Nanobody mutations against a Micrococcales sigma-70 region 2 protein

Target, an RNA polymerase sigma-70 region 2 domain-containing protein (possibly just one domain): MSTDNEIIERSRESPGAFAEVFDRHARTVHRYAARRLDAGVADDVMSETFLVAFERRTAFDGSANALPWLLGIATNLIKKHAPLEARAWKGNFQC

Starting nanobody (VHH): QVQLQESGGGLVQAGGSLRLSCAASGNTFRNLLMGWYRQAPGKEREFVAAITRSGTANYADSVKGRFTISRDNAKNTVYLQMNSLKPEDTAVYYCASGFGAYWGQGTQVTVSS

Folding the sequences together gives this model.
């Protein structure tokens, strides 16, 4: 079984190889975002995480496990979405 | 489980345009990230474009400014508008889910000079 580093290196020449990184980690990244955001926004954060990761795959540090890197990207995207979403929901109405 | 059906390929002269469509079945986890890849004879499959459900898109450098990916979430359909086509764009174009975890059957695009 290839490590995430081996897959990400291969994806530089064969971009379709990145699908394996997605398959391994997308559900975990989605669950991470869904604990912090509404479902529809969590869907977007998960997808954007992998687009950002793909775009930046040449900057990956070579670790055998890419999950910490992916969660770091997701955390930044959650911050981008959460402050506006949190203000809109929590500041406006009482249930 | 994802099923993908491409359409819209064909023969076009250089400088022309084509619009590809891809109907995706279901609202699966992989359909949150849809895209297009292409494969010319004797070459590796290469990334063309991807789009999230909310419309955030990414493109290969070779097609930026000429190709536009879009989606209609109500129809579960992804589109690739290809303008200013070149002979080098000749390939089988595949609709893809999850960076190519699932592929359609492909649609041939041939650009003659």
């Amino acid at each position: 079984m290839s490590t995430d580093n081996e897959i990400i290196e291969r994806s530089r020449e064969s971009p379709g190889a990145f699908a394996e990184v997605f398959d391994r980690h997308a559900r975990t990244v989605h669950r991470y975002a869904a604990r912090r955001l509404d479902a529809g926004v969590a869907d977007d954060v998960m997808s954007e995480t992998f687009l950002v990761a793909f775009e930046r795959r040449t900057a990956f540090d070579g670790s055998a496990n890419a999950l910490p890197w992916l969660l770091g990207i997701a955390t930044n995207l959650i911050k981008k979405h959460a402050p506006l979403e949190a203000r809109a929901w929590k500041g406006n109405f009482q249930c | 489980q994802v099923q993908l059906q491409e359409s819209g390929g064909g023969l076009v002269q250089a400088g022309g345009s084509l619009r590809l469509s891809c109907a995706a079945s279901g609202n699966t986890f992989r359909n949150l990230l849809m895209g297009w890849y292409r494969q010319a004879p004797g070459k590796e499959r290469e990334f063309v474009a991807a789009i999230t459900r909310s419309g955030t898109a990414n493109y290969a450098d070779s097609v930026k400014g000429r190709f536009t990916i879009s989606r209609d979430n109500a129809k579960n359909t992804v589109y690739l508008q290809m303008n200013s086509l070149k002979p080098e764009d000749t390939a089988v174009y595949y609709c893809a889910s999850g960076f190519g975890a699932y592929w359609g059957q492909g649609t041939q695009v041939t650009v003659s000079s």

The site was almost entirely helical. It offered a hydrophobic patch (Phe18, Ala19, Phe22, Phe50, Leu51, Phe54), with Pro15 and Met46 among the other nonpolar residues, as well as the acidic Asp23, Asp43, Asp44, Glu48 and Glu55. Numbering is sequential along each chain, with no antibody scheme applied.

Nothing here was measured; all structures and outcomes are computed predictions. Each trial mutated the nanobody and was compared with "the reference", the best design up to that point.

Trial 1. F29V shrank Phe29 in CDR1, whose ring lay against the target's Ala26, Arg27, His30 and Met46. Relative to the reference, it seemed in the prediction to disfavor complex formation. No reliable binding mode emerged. Valine kept the hydrophobic character but was probably too short to span those residues.

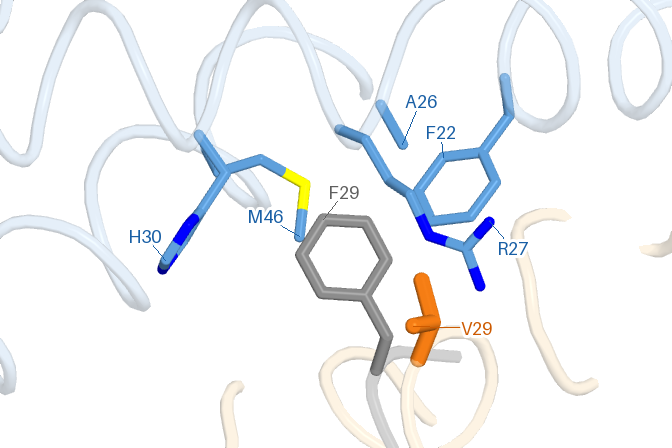
F29V beside target Phe22, Ala26, Arg27, His30 and Met46, with the old side chain gray, the new one orange and the target's residues blue. The close-ups each come from a single predicted structure, whose polar contacts are dashed; some don't hold up in repeat predictions, and the text doesn't count them.

Trial 2. T56V replaced the hydroxyl of Thr56 in CDR2 with a methyl group. The threonine had leaned on target Glu48 and hydrogen bonded to it. Set against the reference, the variant was predicted to be an equivalent binder, and it was not kept. Valine retained the packing without the hydrogen bond, suggesting that this bond added little over contact with water.

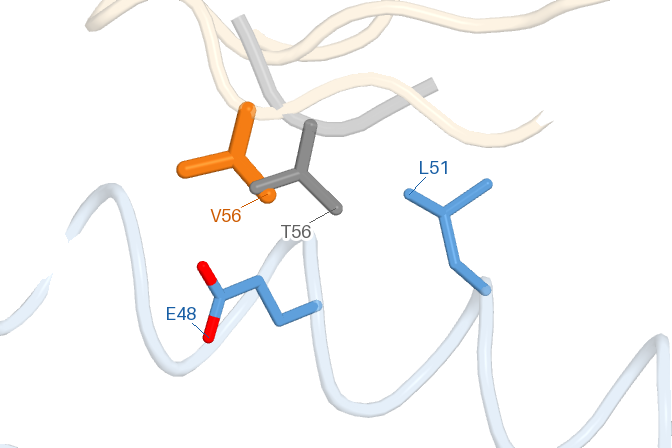
T56V with target Glu48 and Leu51.

Trial 3. R53N removed the charge of Arg53 in CDR2, which only grazed target Asp44. Afterwards the nanobody was expected to hold on about as tightly as the reference, which stayed in place. Asparagine brushed target Asp44 and Ser47, while the nanobody's Leu33 lost its contact with target Leu51. The arginine had apparently contributed little.

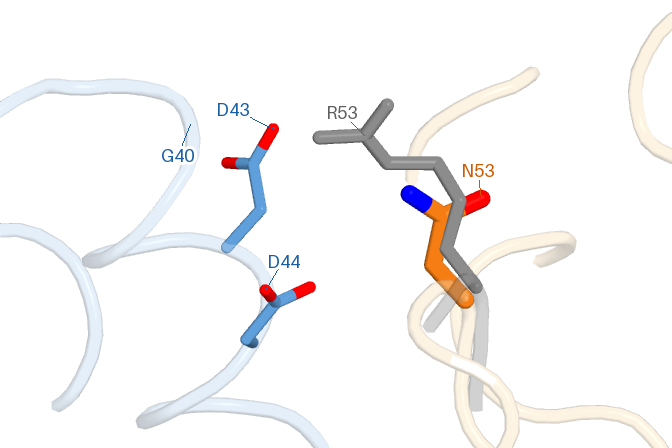
R53N with target Gly40, Asp43 and Asp44.

Trial 4. F29R put a long, charged side chain in place of the ring that met target Ala26, Arg27, His30 and Met46. Predicted binding was diminished, and the complex could not be modelled with confidence. Arginine had the reach that valine lacked, but would have brought positive charge near target Arg27. Together, the two results suggested a need for both size and nonpolar surface.

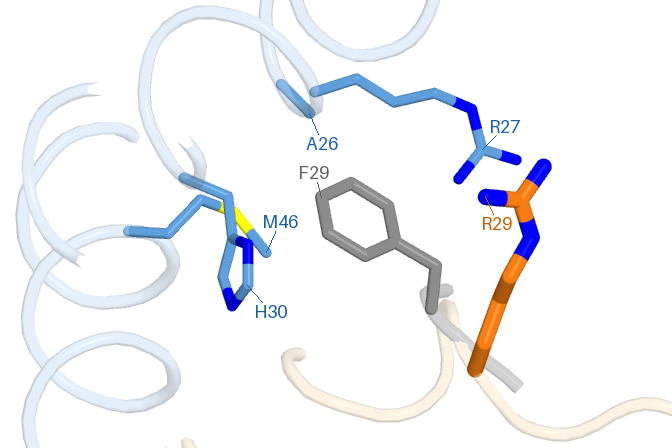
F29R, laid onto the earlier design's pose, with target Ala26, Arg27, His30 and Met46.

Trial 5. F99R changed Phe99 in CDR3, which nestled among target Phe18, Ala19, Phe22, Phe50, Leu51 and Phe54. Compared with the reference, it was predicted to disfavor complex formation strongly. The placement of the nanobody became uncertain. Burying a charge in that patch would mean stripping away its water with little in return, a likely cause of the large loss.

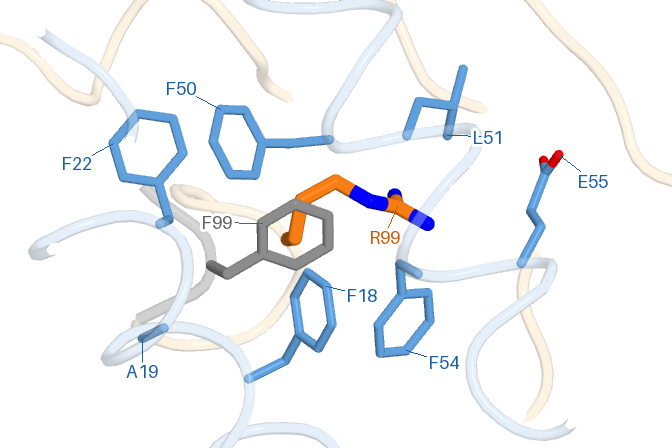
F99R with target Phe18, Ala19, Phe22, Phe50, Leu51, Phe54 and Glu55.

Trial 6. L33G deleted the side chain of Leu33 in CDR1, which rested on target Phe22 and Leu51. The variant came out as a weaker predicted binder than the reference, with no dependable pose. Glycine probably left a gap over the hydrophobic patch and may also have loosened the loop.

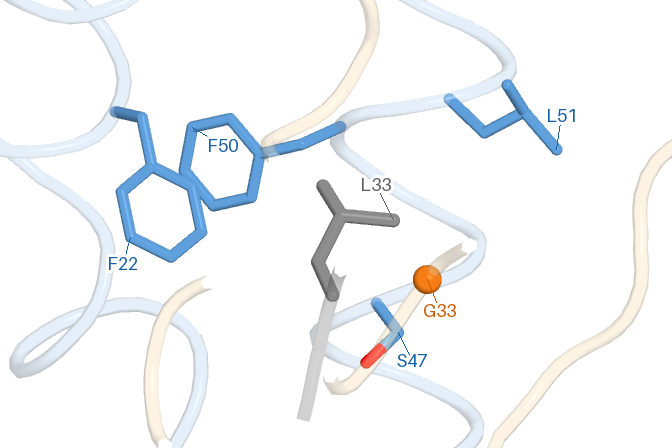
L33G with target Phe22, Ser47, Phe50 and Leu51.

Trial 7. G98I added a branched side chain at Gly98 in CDR3, which made only light contact with target Ala19 and Phe22. After this mutation, the nanobody was computed to hold the target more loosely than the reference did. Its contacts could not be assigned reliably. There may have been no room for isoleucine, or the loop may have needed glycine's backbone freedom to position Phe99.

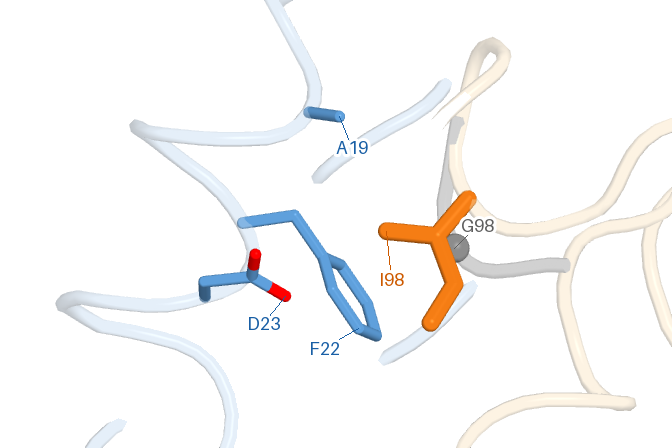
G98I with target Ala19, Phe22 and Asp23.

Trial 8. G100L enlarged Gly100, on the other side of Phe99, where the loop skimmed target Ala19. Modelled binding dropped below that of the reference, and no trustworthy arrangement was found. Leucine may have crowded the target helix or distorted the short CDR3.

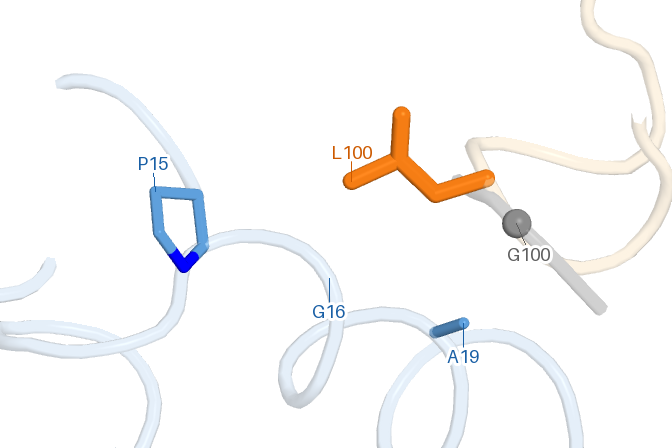
G100L with target Pro15, Gly16 and Ala19.

Trial 9. L32P altered Leu32 in CDR1, whose side chain met target Asp43 and Met46 and whose backbone hydrogen bonded to target Ser47. Relative to the reference, it appeared in the model to work against complex formation. The resulting pose was too uncertain to interpret. Proline is shorter, restricts the backbone and has no amide hydrogen, so both the packing and the hydrogen bond could have suffered.

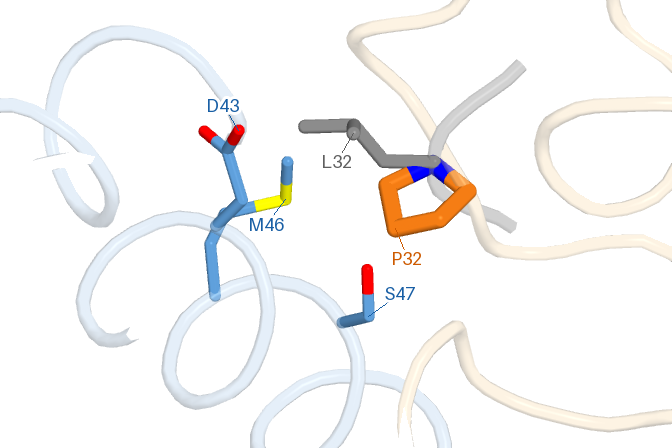
L32P with target Asp43, Met46 and Ser47.

Trial 10. F99D placed a small acid where Phe99 had filled the target's hydrophobic patch around Phe22, Phe50 and Phe54. The variant was a far weaker predicted binder than the reference and gave no convincing complex. Since both signs of charge fared so poorly here, the likely problem was trading a buried aromatic ring for a group that prefers water.

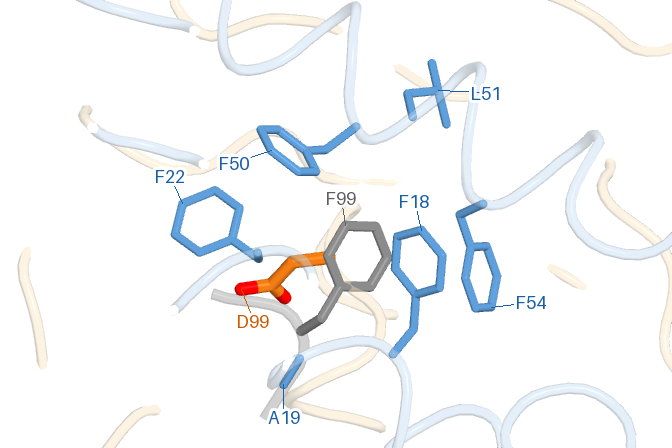
F99D with target Phe18, Ala19, Phe22, Phe50, Leu51 and Phe54.

Trial 11. N58L swapped Asn58 in CDR2, which only just reached target Leu51 and Glu55, for a nonpolar residue of similar size. Afterwards the nanobody was predicted to hold on more tightly than the reference, and this variant became the new reference. Leucine settled against both residues, presumably extending the hydrophobic contact over Leu51 and the carbon chain of Glu55.

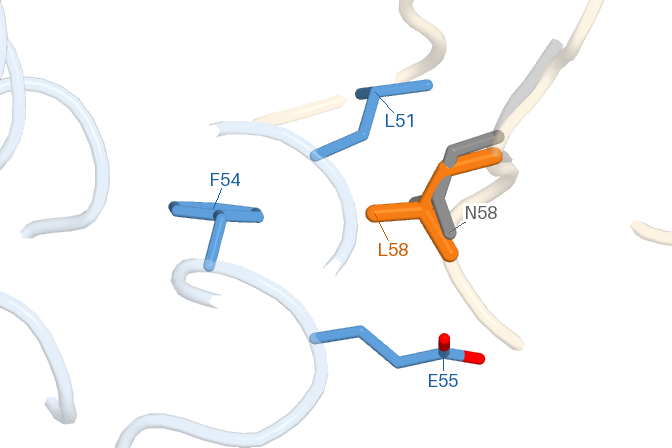
N58L with target Leu51, Phe54 and Glu55.

Trial 12. R30Y replaced Arg30 in CDR1, which formed a salt bridge with target Asp23. Predicted binding was enhanced, and the mutation was carried forward alongside N58L. Tyrosine hydrogen bonded to Asp23 and laid its ring against target Phe22 and Asp23. Keeping a polar partner for the acid while covering more nonpolar surface probably outweighed the lost charge pair.

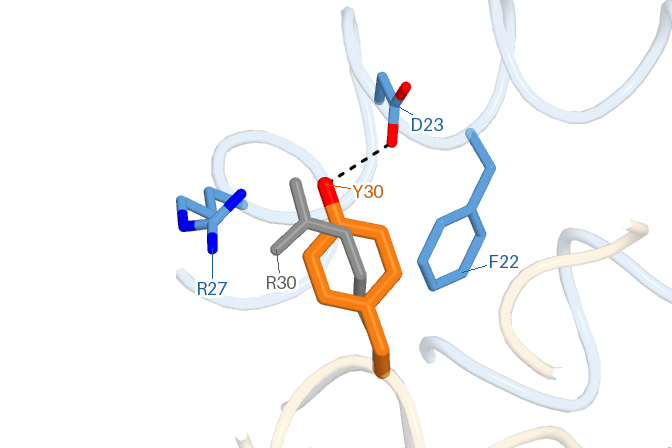
R30Y with target Phe22, Asp23 and Arg27.

Trial 13. L33I moved the branch point of Leu33, which in the current reference leaned on target Leu51. The computed effect was to favor complex formation, so L33I joined the other two mutations in the reference. Isoleucine contacted target Phe22 instead, and the nanobody's Phe99 lost its contact with target Ala19. These shifts did not clearly explain the gain, though a better shape fit was plausible.

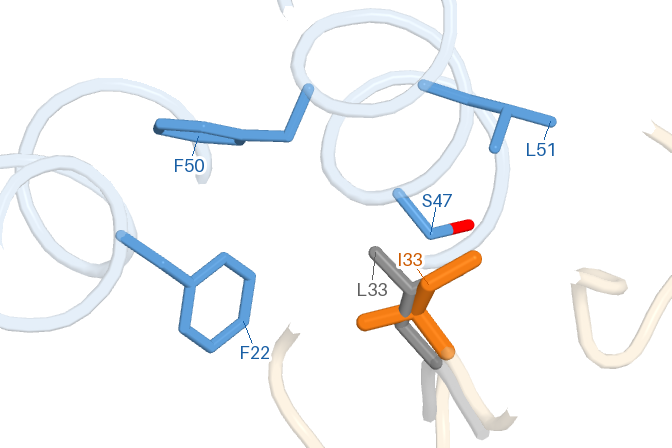
L33I with target Phe22, Ser47, Phe50 and Leu51.

Trial 14. A57V enlarged Ala57 in CDR2, which was in marginal contact with target Leu51. The variant was modelled as binding about as well as the reference and was set aside. Valine got no better purchase on Leu51. Elsewhere, the nanobody's Ser54 gained contact with target Asp44 and its Phe29 lost target His30. Position 57 was probably too peripheral for the extra carbons to matter.

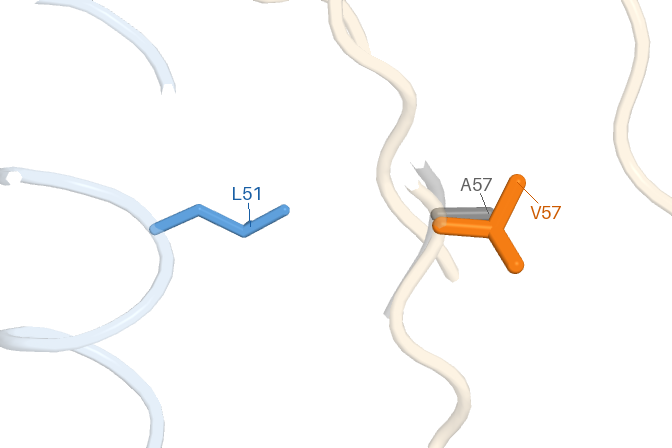
A57V with target Leu51.

Trial 15. G98H introduced an imidazole ring at Gly98, still only lightly touching target Ala19 and Phe22. After it, the predicted grip on the target was much looser than the reference's. Histidine did press against Phe22, and the nanobody's Ile33 and Ser54 picked up target Ser47 and Asp44, respectively. However, its Tyr30 lost target Phe22, and its Phe29 lost target Ala26 and His30. As with isoleucine, added bulk seemed poorly tolerated, here perhaps displacing CDR1.

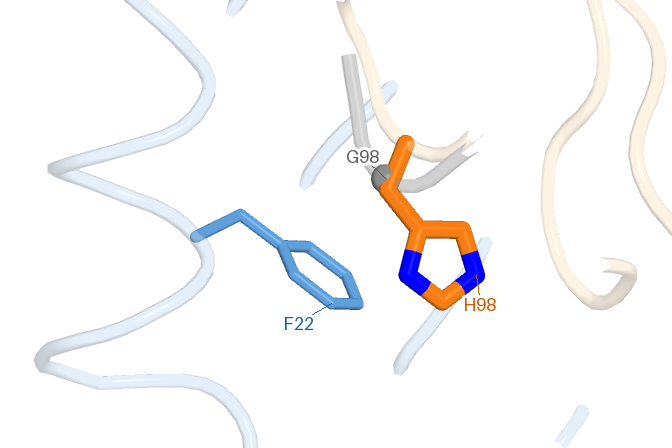
G98H with target Phe22.

Trial 16. R53K kept the positive charge at position 53. In this reference, Arg53 lay against target Asp43, formed salt bridges with Asp43 and Asp44, and hydrogen bonded to the target's Gly40 backbone. Predicted binding was preserved, and the reference was unchanged. Lysine merely brushed Asp44, and the nanobody's Ser54 lost its hydrogen bond to target Glu48, while its Tyr30 and Leu32 gained packing with target Asp23 and Met46, respectively. Those gains may have compensated, but the earlier asparagine result also suggested that this position mattered little.

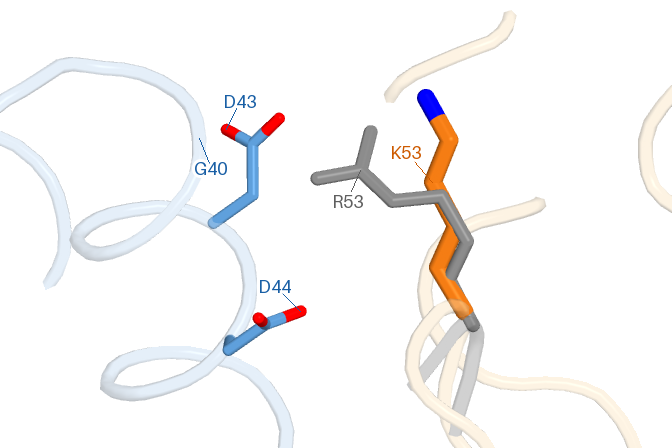
R53K with target Gly40, Asp43 and Asp44.

The best design overall was R30Y/L33I/N58L, with a confidently modelled interface and far better predicted binding than the start: QVQLQESGGGLVQAGGSLRLSCAASGNTFYNLIMGWYRQAPGKEREFVAAITRSGTALYADSVKGRFTISRDNAKNTVYLQMNSLKPEDTAVYYCASGFGAYWGQGTQVTVSS

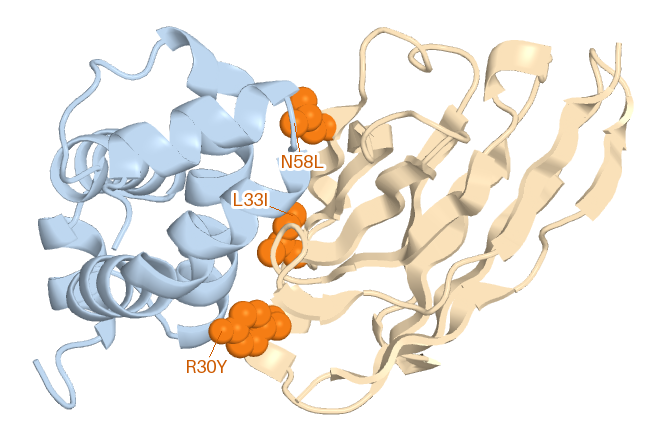
The whole final complex, with the target pale blue, the nanobody pale orange and the side chains that differ from the start as orange spheres.

For this target, the predictions favored close nonpolar coverage of the hydrophobic patch. Nanobody Phe99 was the central anchor, with a second aromatic, Phe29, reaching toward target Ala26, Arg27, His30 and Met46. Around them, the preferred choices were isoleucine at 33 against target Phe22, leucine at 58 over target Leu51, Phe54 and Glu55, and tyrosine at 30 to serve both target Phe22 and Asp23. Framework Tyr37, Phe47 and Trp103 also met the target, around Pro15, Gly16 and Phe54, but were never varied.

The nanobody's polar contacts from positions 53 and 56 looked negotiable, and valine at 57 added nothing. The predictions argued against charge at 99, a small or positively charged residue at 29, proline at 32, glycine at 33, and bulky replacements for Gly98 and Gly100.